Notes on a minibinder against a bacterial NADAR domain-containing protein

The binder covers a patch of the target that is part greasy, part charged. It is an 81-residue minibinder, and it meets the target mostly through its strands and the loops between them.

Target, NADAR domain-containing protein (possibly one domain of a longer chain): MSPWRDRVTIYFYLPRDEWGFLSNFSPHGVALDGTYWPTVEHFFQAAKFTETDPAHAVRIQRAHKPKDAARLGRDRGHPLRCDWEEVKDDVMRRGVRCKFETHDELRRALLDTGDAELVEASPTDFYWGCGNDGSGLNRLGLILMEVRAALRATPAVESPVDPSDGRLTPKGRRH
Starting binder: MPRRRPSVEREYDDDLDVLAVRIRDRRGNRYILYVKEDGGVALANGPRLVYDGGRITYAKPEVESIEIDPRRRRVRVRFRR

Folding the sequences together gives this model.
């Protein structure tokens, strides 16, 4: 057996761990669709309802923790957009891309993962993560690797004035 | 890999409602076992889990068994000599 490996796998789950910046729960806000979202998780869950139940989308946006946003987003007492299963990967991709484009330190950290396989070690999520037996689709990991490749192809301008310093929301900004 | 004293460190994460169990074996390999109260289990940086009648069997030379009681947030790891 070769003493070295052909590829590396990075597992992530808890936001406070070394690779936790890959989690949608990481405390890195995104500005999307004219609104600021405290985490990608807030954006993703609210996107289920922005047209069908705007008041519920606002409740999700205002959730204190991403855990609460996730709980609110799974509440079937509120009508989901009818095309959710068709668009959910694209919604996740938009949120994840915005996060890594907005936060320059995260952009660098994601690129520093090289060509490693990225896997969400979720005990229960078989669609976004690996699930409890590793058989999950890992769609979040796939999206992260797609975003990594896209960012590598269009590297950030090496300037001390980084647009991420202007992550102030449109509030108070005049055009 | 230098030989290391094996260890098990547990920490509950309120944000994901998960018990994180950080395992280091005698070869220095590091694994993270995530356990949810409803019985969901995932092992990061480790081999595929083998489920056997409500007990997870960890099939590596350095770890003999992992016993999990998710409802009591208890995990017991036994290392091979």
């Amino acid at each position: 057996m070769s003493p070295w490996r052909d590829r590396v796998t990075i597992y992530f789950y808890l936001p406070r761990d070394e690779w936790g910046f890959l989690s949608n729960f990481s405390p890195h806000g995104v500005a999307l669709d004219g609104t600021y979202w405290p985490t990608v998780e807030h954006f993703f869950q609210a996107a289920k309802f922005t047209e069908t139940d705007p008041a519920h989308a606002v409740r999700i946006q205002r959730a204190h923790k991403p855990k609460d946003a996730a709980r609110l987003g799974r509440d079937r007492g509120h009508p989901l957009r009818c095309d959710w299963e068709e668009v959910k990967d694209d919604v996740m991709r938009r949120g994840v891309r915005c996060k890594f484009e907005t936060h320059d330190e995260l952009r660098r950290a994601l690129l520093d993962t090289g060509d490693a396989e990225l896997v969400e070690a979720s005990p229960t999520d078989f669609y976004w993560g690996c699930g409890n037996d590793g058989s999950g689709l890992n769609r979040l990991g796939l999206i992260l690797m797609e975003v990594r490749a896209a960012l590598r192809a269009t590297p950030a301008v090496e300037s001390p004035v980084d647009p991420s310093d202007g992550r102030l929301t449109p509030k108070g900004r005049r055009h | 890999m230098p030989r290391r004293r094996p260890s098990v460190e547990r920490e509950y994460d309120d944000d994901l409602d998960v018990l994180a169990v950080r395992i280091r074996d005698r070869r220095g390999n590091r694994y993270i076992l995530y356990v949810k109260e409803d019985g969901g289990v995932a092992l990061a940086n480790g081999p595929r889990l083998v489920y056997d009648g409500g007990r997870i069997t960890y099939a590596k030379p350095e770890v003999e068994s992992i016993e999990i009681d998710p409802r009591r947030r208890r995990v017991r790891v036994r290392f091979r000599r």

On the target, Y13, L14 and F25 form a nonpolar area, with A121, P123 and T124 as a second contact area. R16, K65 and K67 supply positive charge, D17 is negative, and Y11 and G134 lie towards another part of the site. In the starting binder, L16 and V18 cover the nonpolar area, Y34 touches Y13, L14 and A121 and hydrogen-bonds to target D17, and acidic residues E11, D13, D15 and D17 pair with target R16, K65 and K67.

Structures and outcomes here are all computed, not measured: each change in binding reflects how a structure prediction model scored that variant's interface. Each step is compared with the parent, the best design so far.

1. Y12R probably makes no difference to binding. Y12, on the binder's first strand, only grazed target R16, and so did the arginine that replaced it. A side chain this peripheral may simply have little influence. The parent was kept.

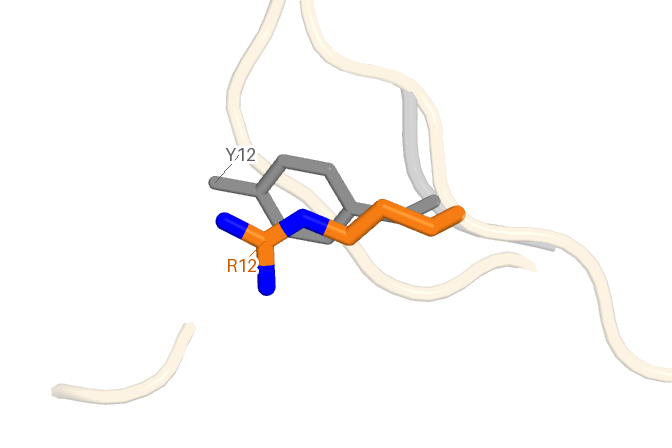
Close-up of Y12R, with the old side chain gray and the new one orange; no target residue, which would be blue, is close enough to be drawn. Throughout, dashed lines are the polar contacts of just the one model drawn; the text counts only contacts that most of the models share.

2. For the binder in complex with the target, the E11W + R22A + Y34M + G40F variant is predicted to be an affinity-reducing change. E11 and R22 had paired with target R16 and D17, and Y34 had touched Y13, L14 and A121. The model settled on no clear pose, so the new contacts are unknown. Losing two charged partners may have contributed, but the four substitutions cannot be separated. The parent was kept.

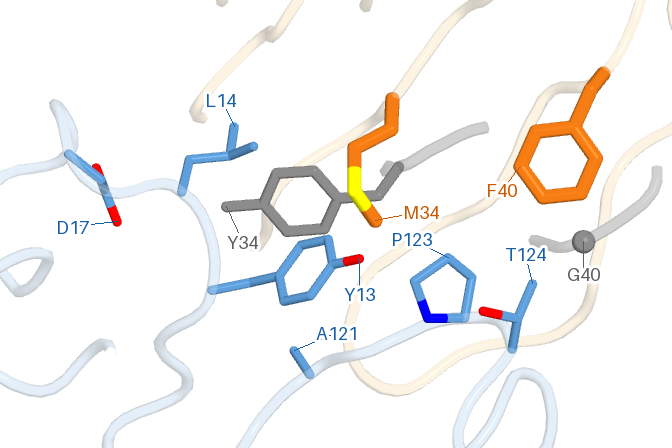
Close-up of Y34M and G40F, with target residues Y13, L14, D17, A121, P123 and T124.

3. Y12F + L16D + Y34M + G40N, compared with the parent, is predicted to reduce affinity for the target, and by a wide margin. L16 sits in a loop against target Y13, L14 and F25, a poor setting for the charge that aspartate brings, which is one plausible reason. Y34M also removed the side chain that had bonded to target D17. No reliable pose emerged, and the parent stayed.

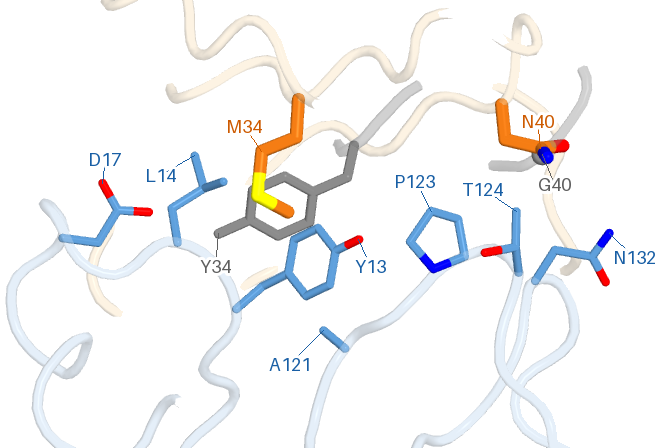
Close-up of Y34M and G40N, with target residues Y13, L14, D17, A121, P123, T124 and N132.

4. Affinity annotation (Y12L + D13A + G40D + V41L): predicted decline from the parent. D13, on the first strand, had paired with target R16 and rested against L14; alanine cannot carry that charge, which may have hurt. G40 and V41, on the fourth strand, had made only light contact around P123. The pose was again unclear, so blame cannot be assigned, and the parent was unchanged.

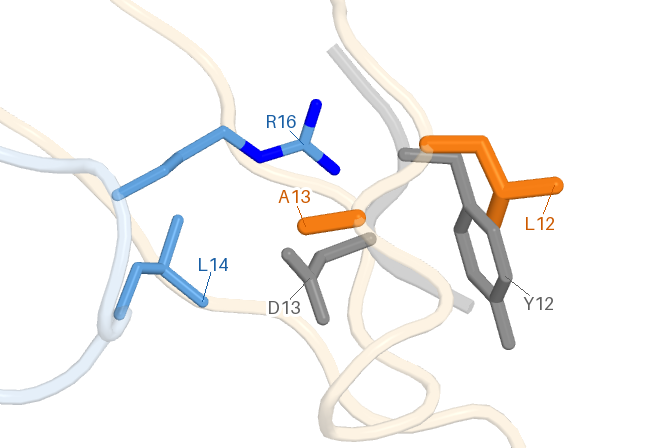
Close-up of Y12L and D13A, with target residues L14 and R16.

5. For the D13Y variant, the predicted strength of binding shrinks. This was D13 changed alone. Tyrosine is larger and aromatic but has no negative charge to offer target R16, and that loss is the likeliest reason. The model gave no dependable pose to check it against. The parent was kept.

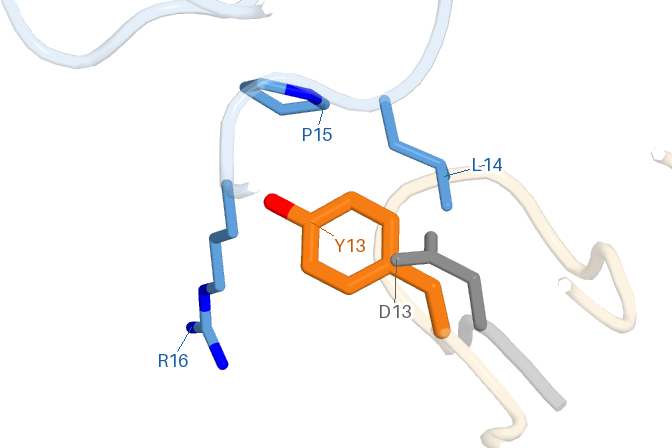
Close-up of D13Y, with target residues L14, P15 and R16.

6. G40A is expected to improve binding. The glycine, on the fourth strand, had only brushed target P123 and T124; the alanine rested against P123. A small nonpolar side chain suits a proline, which may account for the gain. The variant carrying A40 became the new parent.

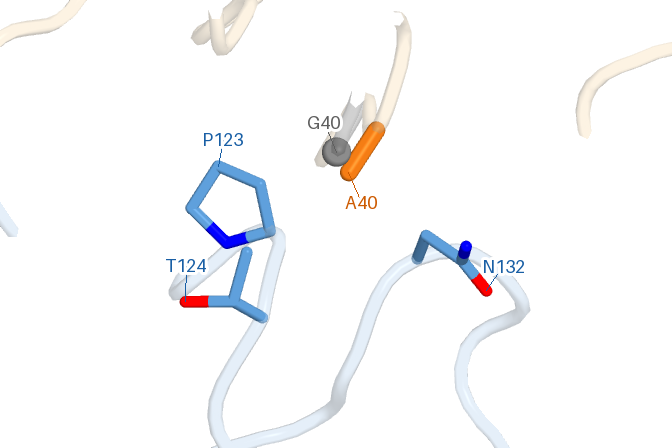
Close-up of G40A, with target residues P123, T124 and N132.

7. E11W + D13Q + V18L + N45I probably impairs binding, and badly. E11 and D13 had both paired with target R16, and both replacements are uncharged, so lost attraction is a reasonable suspicion. V18 had touched Y13, while N45 had been marginal, near T9 and Y11. With no trustworthy pose, the individual effects stay unknown. The parent, with A40, was kept.

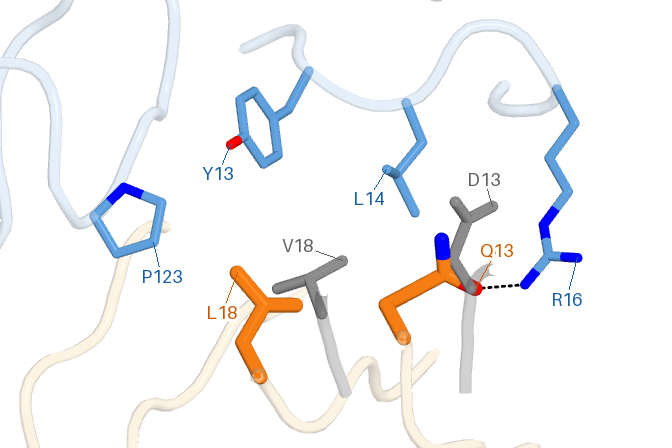
Close-up of D13Q and V18L, with target residues Y13, L14, R16 and P123.

8. For the binder in complex with the target, the D13N + L16E + A40L + G46S variant is predicted to be a strongly affinity-reducing change. L16E placed a charge where leucine had covered Y13, L14 and F25, and D13N removed one facing R16. Either could have contributed, as could the larger side chains at 40 and 46. No firm pose was found, and the parent held.

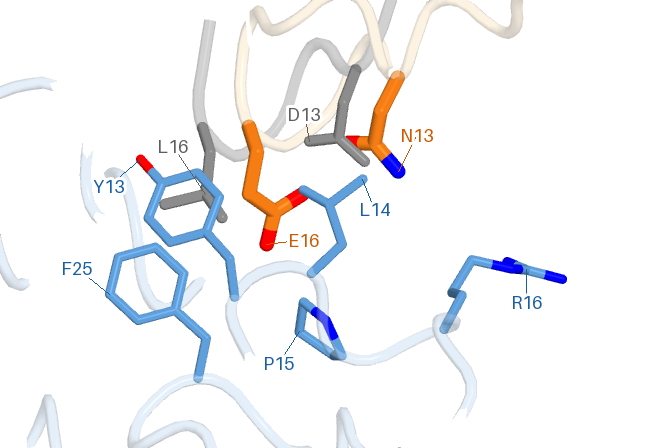
Close-up of D13N and L16E, with target residues Y13, L14, P15, R16 and F25.

9. A40G + D52E + T57V + E62D, compared with the parent, is predicted to reduce affinity for the target. Returning position 40 to glycine gave up its contact with P123, and Y34 lost its own contact there too. The other three residues lie in loops away from the target. The missing alanine side chain is the simplest explanation, though the step does not isolate it. The parent was kept.

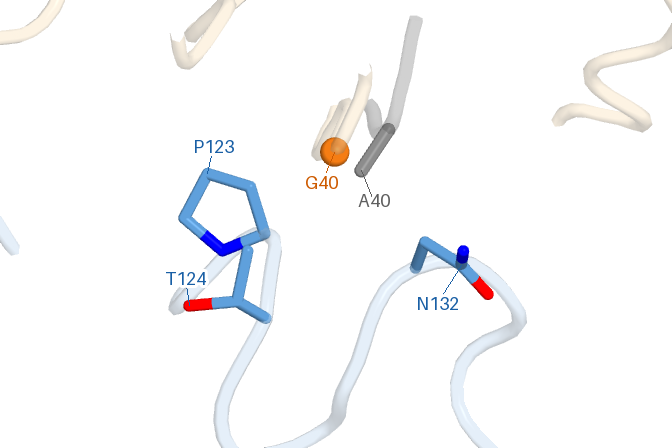
Close-up of A40G, with target residues P123, T124 and N132.

10. Affinity annotation (P47R + D52E + P61G + E62D): large predicted improvement over the parent. None of these loop residues touched the target before or after. Elsewhere, E11 gained packing against R16, V41 reached A121, and D14 exchanged a backbone hydrogen bond to K67 for a salt bridge. Binder D17 lost its salt bridge with K67, and Y34 its contact with P123. These mixed shifts do not explain the size of the gain, nor show which substitution mattered. All four were carried forward in the new parent.

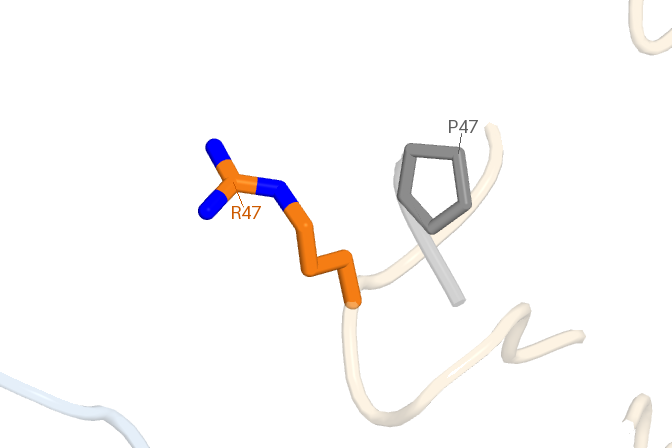
Close-up of P47R, with the old binder laid onto the new pose; no target residue is close enough to be drawn.

11. For the D13V + Y34F + K36L + L43K variant, the predicted strength of binding shrinks greatly. V13 still met L14, but F34 lost the hydrogen bond to target D17 and the contact with A121, while gaining P123. L36 touched P123 and T124 only lightly, and K43 left Y11. Phenylalanine has no hydroxyl, so the lost hydrogen bond may be part of the cost; four changes came together. The parent stayed.

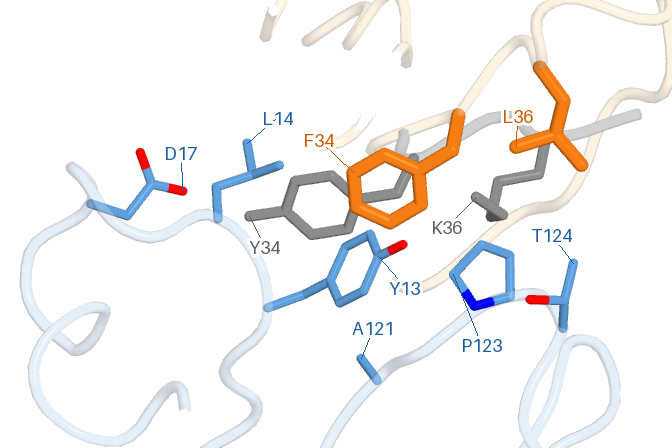
Close-up of Y34F and K36L, with target residues Y13, L14, D17, A121, P123 and T124.

12. K36L is expected to weaken binding severely. Leucine, on the third strand, still rested against target P123 and T124, as the lysine had. E11 lost its packing against R16, while D14 gained a backbone hydrogen bond to K67. The contacts do not account for so large a drop; the missing positive charge may matter, although no charged partner was seen for it. The parent was kept.

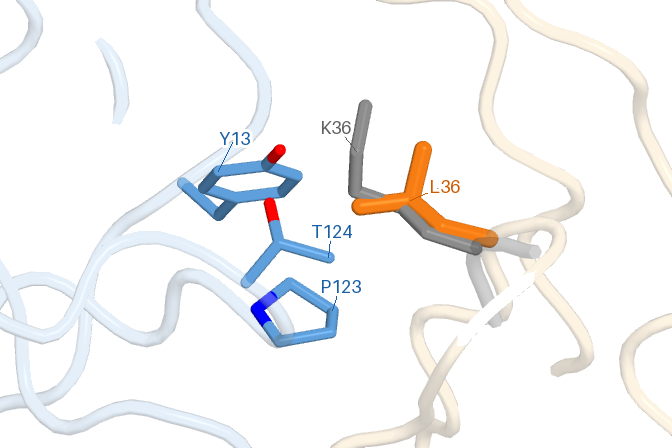
Close-up of K36L, with target residues Y13, P123 and T124.

13. G46V probably impairs binding by a large margin. G46 lies in a loop near target T9 and Y11, and valine stayed only at the edge of Y11. The changes came elsewhere: D14 lost its salt bridge with K67, and V41 its contacts with A121 and P123, while A42 gained A121 and S122. The added bulk may have disturbed neighboring contacts. The parent was unchanged.

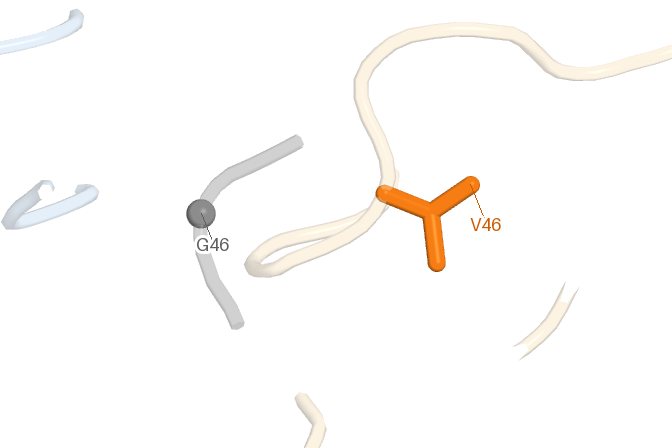
Close-up of G46V, with the old binder laid onto the new pose; no target residue is close enough to be drawn.

14. For the binder in complex with the target, the E11A + D38F + R48D + Y51N variant is predicted to be a strongly affinity-reducing change. A11 no longer reached the target, ending the salt bridge with R16. D48 merely skimmed Y11 and G134, where R48 had rested firmly. Losing the charge at position 11 is a likely contributor, but the effects cannot be divided. The parent was kept.

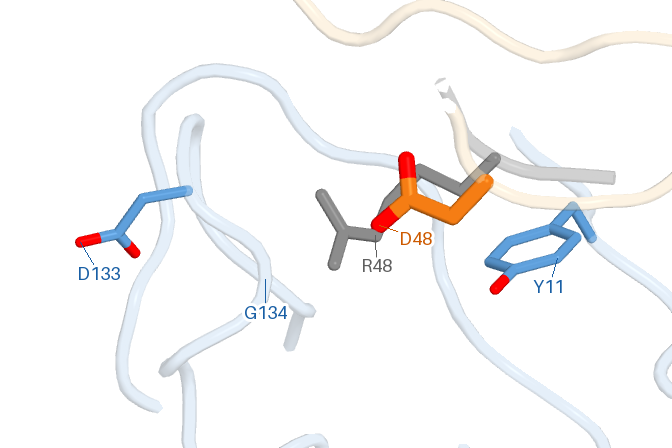
Close-up of R48D, with target residues Y11, D133 and G134.

15. L16H + L19F + Y51I + G61P, compared with the parent, is predicted to reduce affinity for the target. H16 kept Y13, L14 and F25 and added P15, and the other three residues had no target contact. Histidine is more polar than leucine, which may suit this nonpolar area less, but the contacts themselves do not explain the decline. The parent stayed.

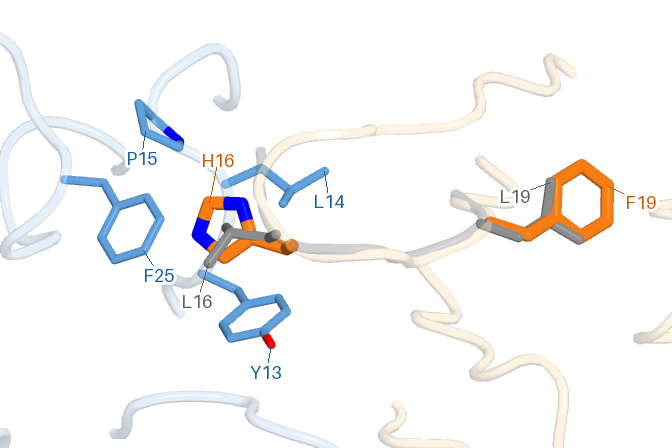
Close-up of L16H and L19F, with target residues Y13, L14, P15 and F25.

16. Affinity annotation (L16H + I32T + K36F + D38N): large predicted decline from the parent. L16 had covered Y13, L14 and F25, and K36 had rested on P123 and T124. Replacing K36 again removed a positive charge, a possible factor, but the model offered no usable pose and the changes cannot be told apart. The parent was kept.

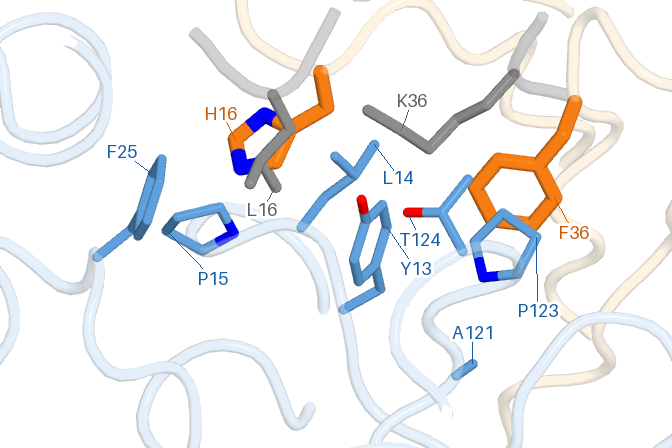
Close-up of L16H and K36F, with target residues Y13, L14, P15, F25, A121, P123 and T124.

17. For the R48W variant, the predicted strength of binding shrinks. W48 met more of the target than R48 had, adding C130, N132 and D133 to Y11 and G134, yet E11 lost its packing against R16. The wider contact did not pay off in the prediction; loss of the arginine's positive charge is one possible reason. The parent was kept.

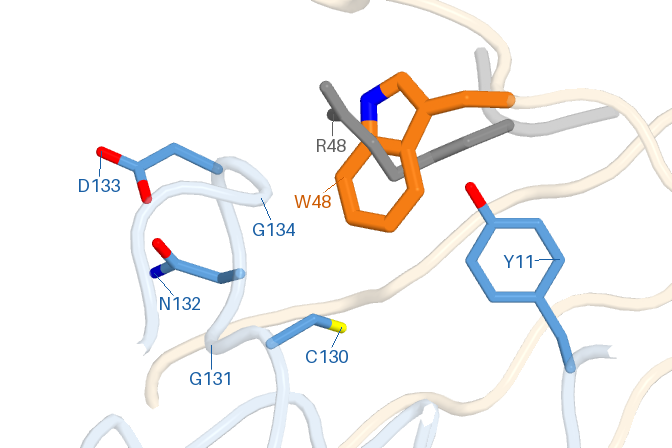
Close-up of R48W, with target residues Y11, C130, G131, N132, D133 and G134.

The best design overall was therefore the start plus G40A + P47R + D52E + P61G + E62D, predicted to bind far better than the start.

Final binder: MPRRRPSVEREYDDDLDVLAVRIRDRRGNRYILYVKEDGAVALANGRRLVYEGGRITYAKGDVESIEIDPRRRRVRVRFRR

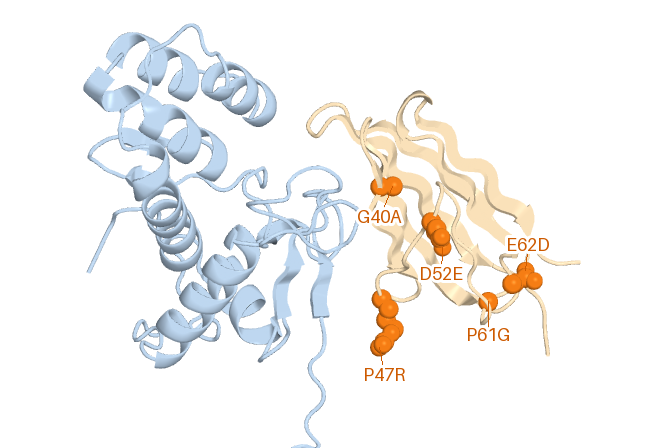
The whole final complex, target pale blue and binder pale orange, with side chains that differ from the start shown as orange spheres.

What this target wants from a binder, as far as the predictions go, is a nonpolar center with well-placed charges around it. At position 16 they favor leucine against target Y13, L14 and F25; aspartate, glutamate and histidine all appeared in weaker variants, though never alone. Y34 is best left as tyrosine, which combines contact with Y13, L14 and A121 with a hydrogen bond to target D17; its replacements were also tested only in company.

Around that center, the predictions favor acidic residues facing the target's basic ones: E11 for R16, D14 for K67 and D15 for K65. D13 is worth keeping, since D13Y alone was predicted to be worse, though in the final model it touches L14 rather than pairing with R16. K36 and R48 also deserve to stay, as K36L and R48W each lowered predicted binding alone while keeping their main contacts.

Small residues are favored at two places. Alanine beat glycine at position 40, although its contact with P123 is not prominent in the final model, and larger side chains there appeared only in weaker combinations. G46 should remain glycine, given the large predicted loss with G46V. Position 12 seems tolerant, at least of arginine.

Avoid putting charge into the nonpolar center, removing charge near R16, or judging a substitution by contact count alone. Loop residues away from the target can matter too: the largest predicted gain came from four of them together, and which one was responsible remains open.